The binder in this exercise covers a patch of a bacterial thioredoxin formed by two helical stretches and the loop leading into one of them. The surface mixes charged side chains with prolines and other nonpolar groups. All structures and binding effects here are model predictions, and none is an experimental finding.

Target sequence: MAGIQDVSSQAFDAVIRDSQVPVLVDFWADWCAPCKAMEPMLEEMNQLLGGRVRFVKVNVDEARQIAIRYQIQSVPTLLVFQAGRPVDTITGVPPRFTLRDRIEKHVL

The binder is a nanobody, with three variable loops, CDR1 to CDR3, on a supporting framework.

Starting sequence: QVQLQESGGGLVQAGGSLRLSCAASGNISRIIETGWYRQAPGKERELVAGIASAGNTGYADSVKGRFTISRDNAKNTVYLQMNSLKPEDTAVYYCAVAKRLSPDSPTTEEYWGQGTQVTVSS

Modelled complex:
């Protein structure tokens, strides 16, 4: 089973800055049942696109300063970063086809 | 195997409406999502709308506010209500489903319909 890396508050900036590909960040929390329900869909996207997109997740309760910096007001929220900057935001649980389409638009 | 039959396409004047249907049959267990795509001549296929088994929906920006996707579970049919149609909506519309390969796998198989033509005249 391919896992999506949990990224700590300390590691976050380096992951975003150093990535050679777009980074999709899943902002989640332990109390968020929809976040957990979305995991199989994100794992599938990672299997399909993981060479062209880097998937990571950030627990908003453990990395509060990151969540505040990017104005994460609800979970789940997916941010796509490209060249160190956020380029797309998806709040809530998107349908699978919608998620794949949104991600692929940044991969070009 | 899943079989998908699209219907409801046709010719309509700009500003008009059409309702597309996608009826699923065969082994429809573990379908987790149905989506509508479209492809105009000379263009790449694009996602129009999707609906997950849990009921959440998503739309392409170009159709938000005009198109609505919905599902009738009793009929195993997904609908795309298309209002305020424009000539640029002219395309072949395809239904697709994602079906989980097994109950405990994140991997899906995709099944596609044959398409239904929508033509919007000015």
């Amino acid at each position: 089973m391919a896992g999506i890396q949990d990224v700590s508050s300390q590691a976050f900036d380096a992951v975003i800055r150093d990535s050679q590909v777009p980074v999709l960040v899943d902002f989640w929390a332990d109390w968020c049942a929809p976040c957990k329900a979305m995991e199989p869909m994100l794992e599938e996207m990672n299997q399909l696109l993981g060479g062209r997109v880097r998937f990571v997740k950030v627990n908003v309760d453990e990395a509060r300063q990151i969540a505040i910096r990017y104005q994460i007001q609800s979970v789940p929220t997916l941010l796509v970063f490209q060249a160190g900057r956020p380029v797309d935001t998806i709040t809530g649980v998107p349908p699978r086809f919608t998620l794949r389409d949104r991600i692929e638009k940044h991969v070009l | 195997q899943v079989q998908l039959q699209e219907s409801g396409g046709g010719l309509v004047q700009a500003g008009g409406s059409l309702r597309l249907s996608c009826a699923a049959s065969g082994n429809i267990s573990r379908i987790i999502e149905t989506g509508w795509y479209r492809q105009a001549p000379g263009k790449e296929r694009e996602l129009v709308a999707g609906i997950a088994s849990a009921g959440n929906t998503g739309y392409a920006d170009s159709v938000k506010g005009r198109f609505t996707i919905s599902r009738d579970n009793a009929k195993n049919t997904v609908y795309l209500q298309m209002n305020s149609l424009k000539p640029e909506d002219t395309a072949v519309y395809y239904c697709a489903v994602a079906k989980r390969l097994s109950p405990d796998s994140p991997t899906t198989e995709e099944y596609w319909g044959q398409g239904t033509q929508v033509t919007v005249s000015s």

Residues are numbered sequentially along each chain, without an antibody numbering scheme. Every mutation is in the binder, and each design is compared with the best so far, called the working design. We begin with the starting sequence, which cannot be placed on the target with confidence.

## Design 1: Ala52Asp

Ala52 lies in CDR2 and has no reliable contacts. Replacing it with aspartate is predicted to be tolerated, with essentially no change. The added negative charge leaves the placement uncertain, and we keep the starting sequence.

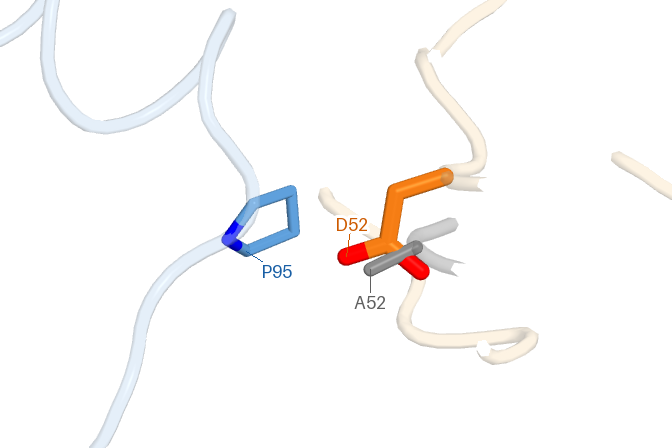
Ala52Asp near the target's Pro95, with the old side chain in gray, the new one in orange and the target in blue. Here and below, any dashes link polar atoms that lie close in one sampled model; the discussion ignores those that don't recur across predictions.

## Design 2: Gly50Asn and Ala98Asp

These mutations add polar groups at Gly50 in CDR2 and Ala98 in CDR3, neither of which has an established partner. The predicted effect is negative. With no dependable model of the complex, we cannot assign the loss to either.

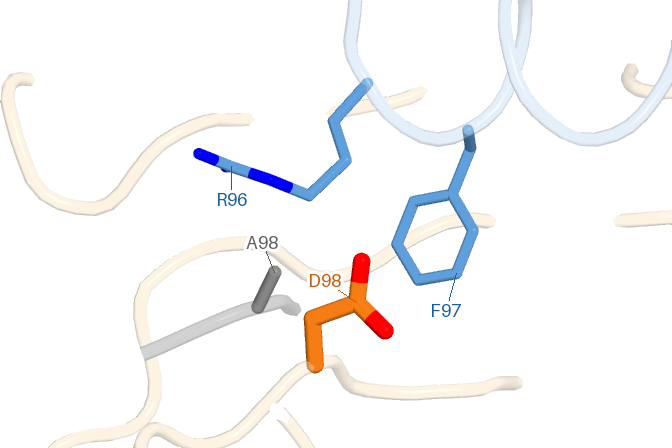
Ala98Asp with the target's Arg96 and Phe97.

## Design 3: Ile32Leu and Glu33Pro

Two CDR1 neighbors with unknown contacts change together, Ile32 to leucine and Glu33 to proline. The calculation disfavors the pair, and the position on the target stays unresolved. Proline removes a charge and restricts the backbone, but its effect cannot be separated from leucine's.

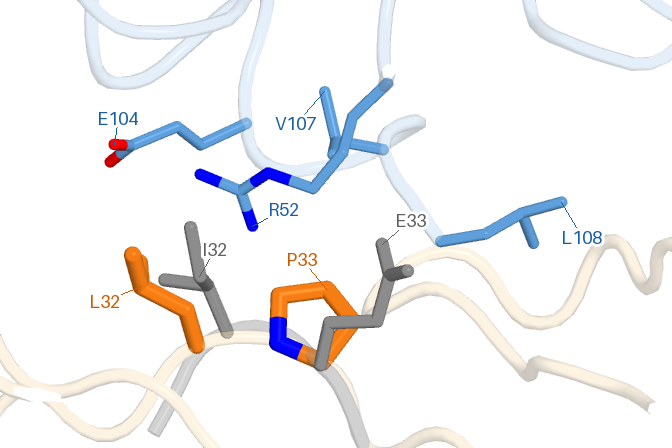
Glu33Pro and Ile32Leu with the target's Arg52, Glu104, Val107 and Leu108, the old binder overlaid on the new pose.

## Design 4: Gly50Leu

Gly50, which has no side chain or assigned contact, becomes a hydrophobic leucine. This is predicted to weaken binding. No trustworthy interface appears, so contacts cannot tell us why.

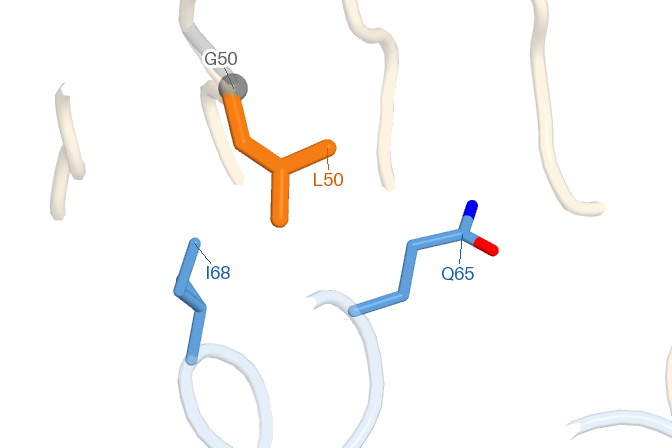
Gly50Leu with the target's Gln65 and Ile68, the old binder overlaid on the new pose.

## Design 5: Ala52Leu and Glu110Asn

Ala52 grows to leucine, while Glu110 in CDR3 loses its charge by becoming asparagine. Neither original residue has a defined partner. The combination is predicted to be harmful. Placement remains uncertain, and either mutation could be responsible.

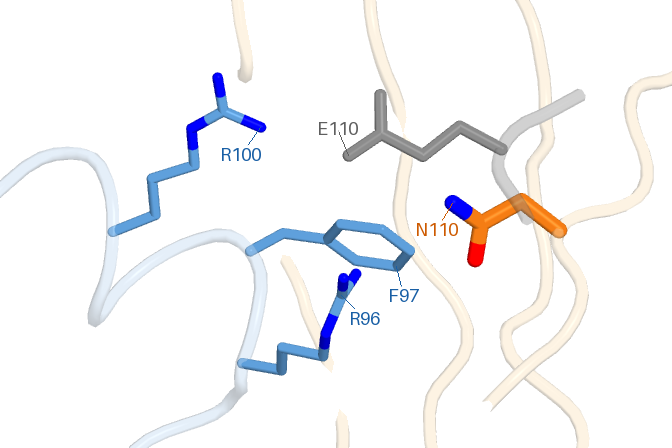
Glu110Asn with the target's Arg96, Phe97 and Arg100.

## Design 6: Gly50Lys

Here Gly50, still without known contacts, becomes a long, positively charged lysine. The predicted effect is negative, again without a reliable complex. Since leucine is also disfavored, size may matter more than charge at this position.

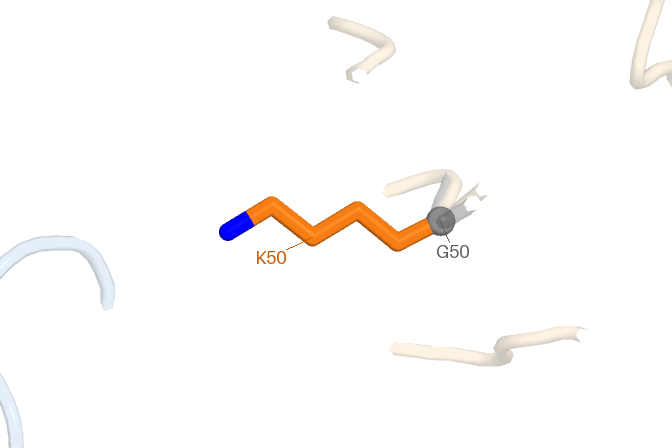
Gly50Lys, the old binder overlaid on the new pose, with no target residue close enough to draw.

## Design 7: Glu33Phe

Glu33, whose contacts are undetermined, exchanges its acidic group for an aromatic ring. The mutation is predicted to be damaging. The lost charge or the added bulk could be the cause, but the model is too uncertain to say.

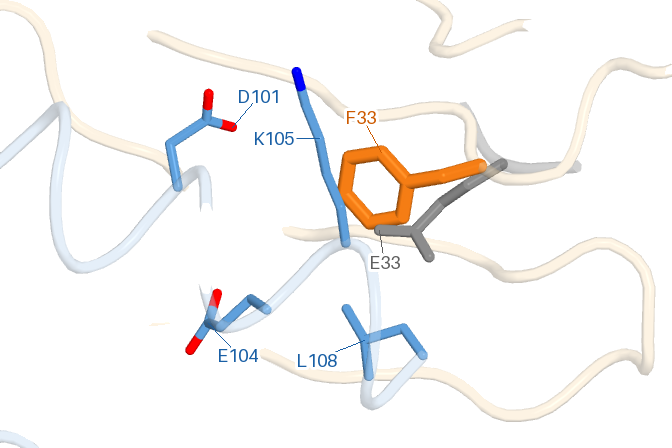
Glu33Phe with the target's Asp101, Glu104, Lys105 and Leu108, the old binder overlaid on the new pose.

## Design 8: Gly50Ile

Isoleucine, which branches close to the backbone, replaces Gly50, a residue with no assigned partner. The calculation disfavors it and offers no convincing placement. The position may have little room, or may need glycine's flexibility.

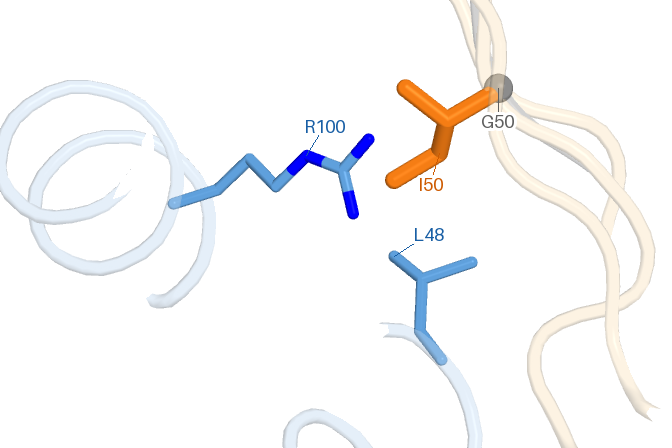
Gly50Ile with the target's Leu48 and Arg100, the old binder overlaid on the new pose.

## Design 9: Glu33Trp and Asn56Ser

Glu33 becomes a bulky tryptophan, and Asn56 in CDR2 shrinks to serine. Neither has dependable contacts beforehand. Together they are predicted to weaken binding, and the interface remains undefined. This agrees with Glu33Phe, although serine may contribute.

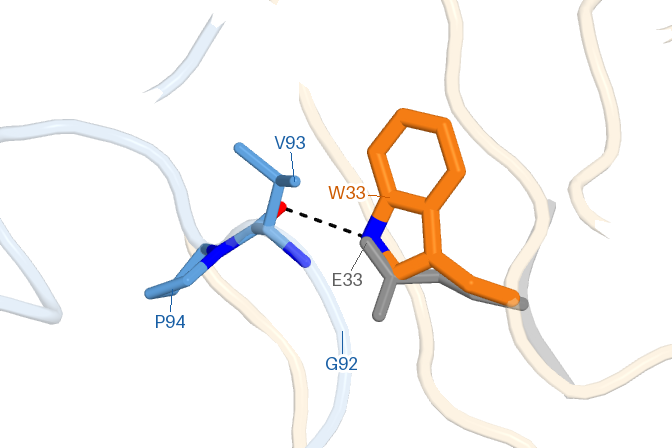
Glu33Trp with the target's Gly92, Val93 and Pro94, the old binder overlaid on the new pose.

## Design 10: Thr34Ile

Thr34 in CDR1, with no established contacts, becomes isoleucine, which is similarly branched but nonpolar. The predicted effect is positive, and this becomes the working design.

The binder now has a defined position, with Ile34 just grazing the target's Phe97. So slight a contact hardly explains the gain, and the mutation may act through the shape of CDR1.

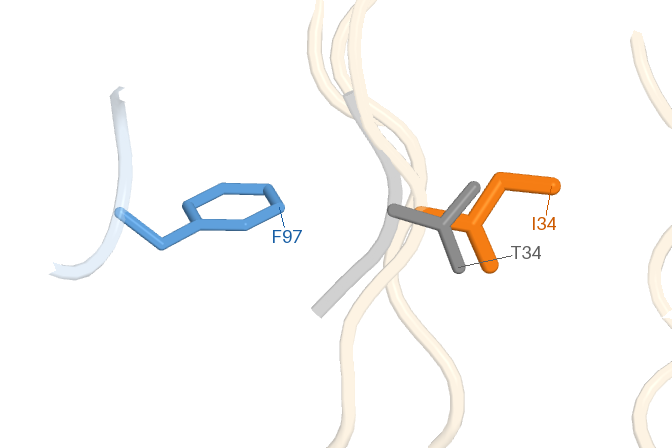
Thr34Ile with the target's Phe97.

## Design 11: Glu33Asp

In the working design, Glu33 rests against the target's Pro95, Arg96 and Phe97 and hydrogen-bonds to the backbone of the last two. Aspartate keeps the charge on a shorter side chain. The mutation is predicted to strengthen binding greatly, and we carry it forward with Ile34.

Asp33 keeps the same contacts, but new packing appears around it: the binder's Ile32 meets the target's Arg96, Ala52 meets Pro95, and Glu110 meets Phe97. The target's Arg96 and Phe97 begin a helix, where exposed backbone NH groups suit a carboxylate. The shorter side chain probably draws the binder closer while preserving these bonds. The proline and aromatic residues tried earlier have no such group.

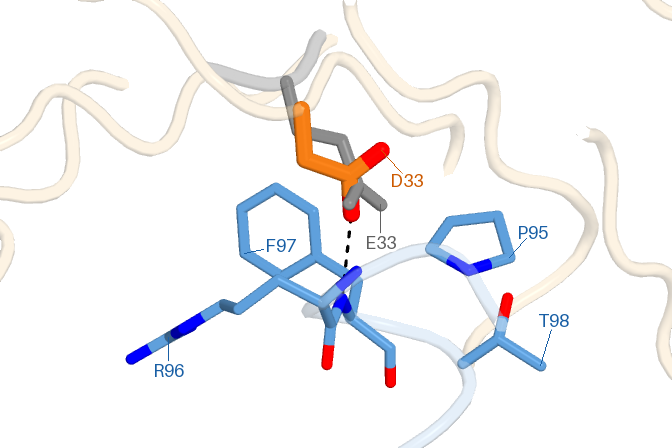
Glu33Asp with the target's Pro95, Arg96, Phe97 and Thr98.

## Design 12: Arg100Tyr

The binder's Arg100, in CDR3, only brushes the target's Pro40. Changing it to tyrosine is predicted to be harmful, so design 11 stays.

Tyr100 lightly contacts the target's Pro40 and Met41, while the backbone of the binder's Thr108 loses its hydrogen bond to the target's Glu44. Arginine may therefore help hold CDR3 in shape despite touching so little itself.

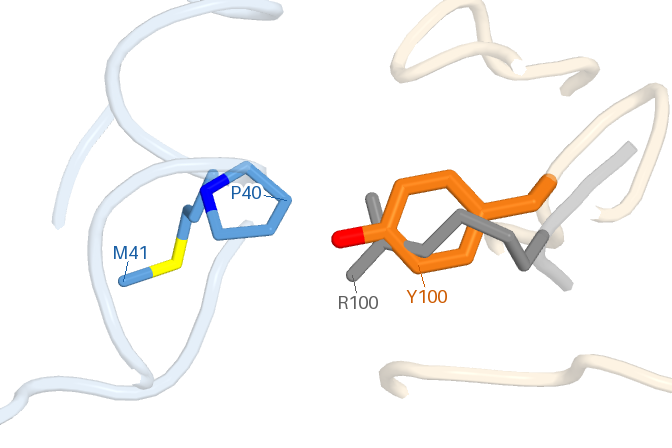
The binder's Arg100Tyr with the target's Pro40 and Met41.

## Design 13: Ile34Thr and Ala52Asp

Ile34, which grazes the target's Phe97, reverts to threonine, and Ala52, which lies against the target's Pro95, becomes aspartate. The pair is predicted to be advantageous and enters the working design alongside Asp33.

Both positions keep their contacts. The binder's Asn56 now packs against the target's Val93 and Pro95 but gives up a hydrogen bond to the Val93 backbone, and the binder's Ile32 leaves the target's Arg96. CDR2 may be settling into a better fit, though neither mutation can be credited separately. Ala52Asp makes no difference in design 1, so context may matter, and Ile34 is evidently dispensable here.

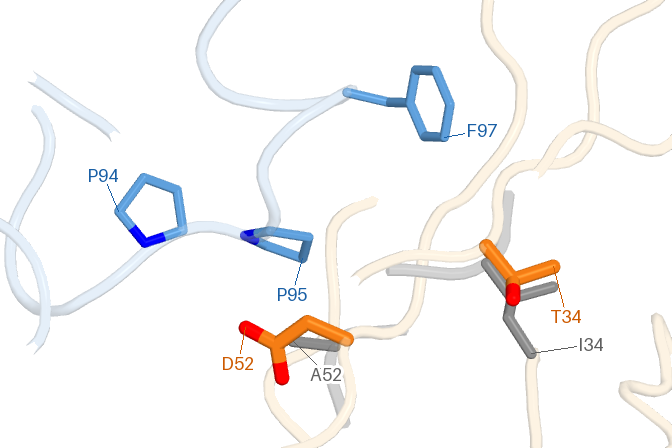
Ala52Asp and Ile34Thr with the target's Pro94, Pro95 and Phe97.

## Design 14: Gly50Arg and Asp52Lys

Gly50 lightly touches the target's Pro95 and Thr98, and Asp52 sits against Pro95. Both receive long, positive side chains. The predicted effect is strongly negative, and we retain design 13.

The binder can no longer be placed reliably. Crowding at position 50 would fit every replacement tried there, but the charge reversal at 52 could also matter near the target's Arg96.

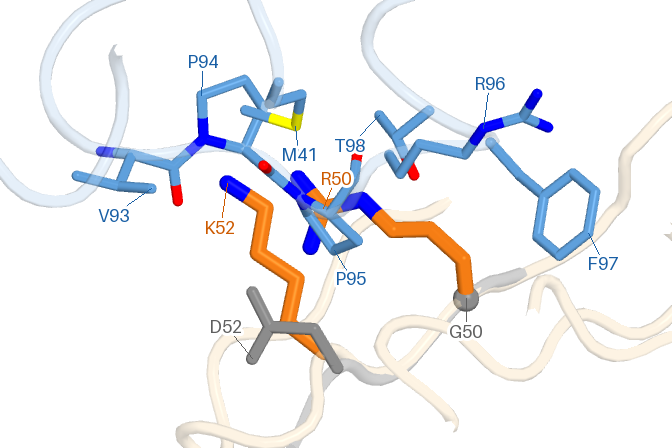
Gly50Arg and Asp52Lys overlaid on the earlier pose, with target residues including Pro95, Arg96, Phe97 and Thr98.

## Design 15: Gly35Asp and Ala96Val

Gly35 in CDR1 skims the target's Phe97, and the binder's Ala96 in CDR3 packs against the same ring. They become aspartate and valine, respectively. This is predicted to be severely damaging, and the working design is unchanged.

The defined interface disappears. The small residues probably leave a hollow for the ring, which extra bulk or a buried charge would spoil. We cannot tell how much each mutation contributes.

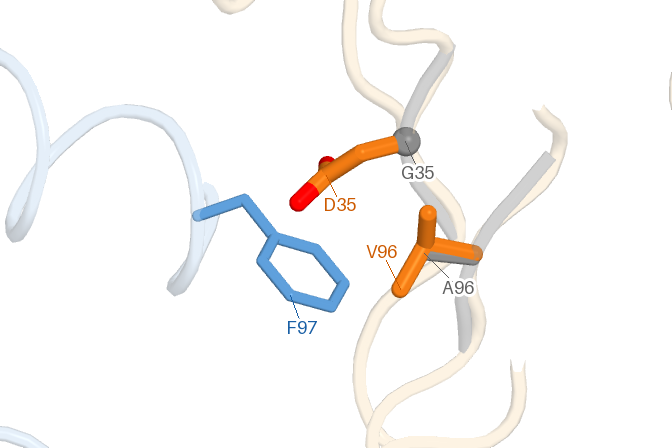
Gly35Asp and Ala96Val overlaid on the earlier pose, with the target's Phe97.

## Design 16: Thr108Asn

Thr108 in CDR3 packs against the target's Glu44, hydrogen-bonds to Glu44 and Arg96, and also bonds to Glu44 through its own backbone. The calculation disfavors asparagine here, so design 13 stands.

Asn108 still touches and hydrogen-bonds to Glu44, but the backbone bond and the link to Arg96 are lost. Elsewhere, the binder's Asn56 trades its packing on the target's Val93 for a hydrogen bond to that residue's backbone. Threonine's compact, hydroxyl-bearing side chain seems better shaped to bridge the two helices.

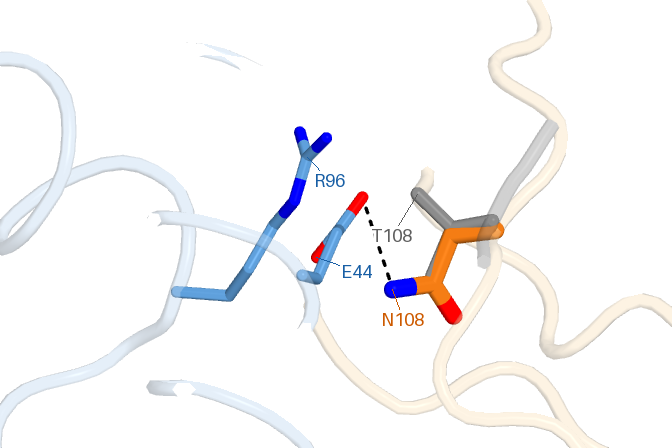
Thr108Asn with the target's Glu44 and Arg96.

## The final design

Design 13 is the best overall. It differs from the start only by Glu33Asp and Ala52Asp, yet its predicted binding is far better and its interface is modelled with confidence.

Final sequence: QVQLQESGGGLVQAGGSLRLSCAASGNISRIIDTGWYRQAPGKERELVAGIDSAGNTGYADSVKGRFTISRDNAKNTVYLQMNSLKPEDTAVYYCAVAKRLSPDSPTTEEYWGQGTQVTVSS

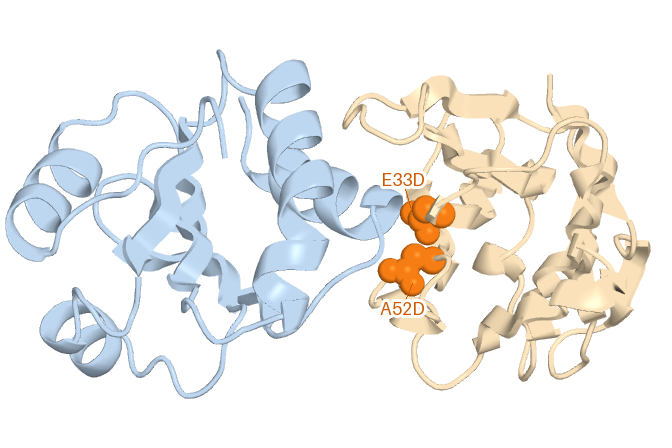
The final complex, with the target in pale blue, the binder in pale orange and the side chains that differ from the start as orange spheres.

## What this target wants

The predictions favor a short acidic side chain at binder position 33, bonded to the backbone of the target's Arg96 and Phe97. They also favor a nonpolar recess for the Phe97 ring, lined by the binder's small Ala96 and Ala98 and the framework's Tyr37 and Leu47. Beside it, the binder's Asp52 and Asn56 cover the target's Pro95.

In CDR3, the preferred arrangement has threonine at 108 linking the target's Glu44 and Arg96, and arginine retained at 100. The binder's Glu110 forms salt bridges with the target's Arg96 and Arg100, Thr107 hydrogen-bonds to Gln47, and Pro106 rests on Pro40, Glu43 and Glu44, although none of these three binder residues is tested alone.

The calculations argue against aromatic residues at binder position 33, against replacing Gly50 with larger residues, and against adding bulk and charge together at positions 35 and 96. On this surface, they favor compact side chains that let the binder sit close.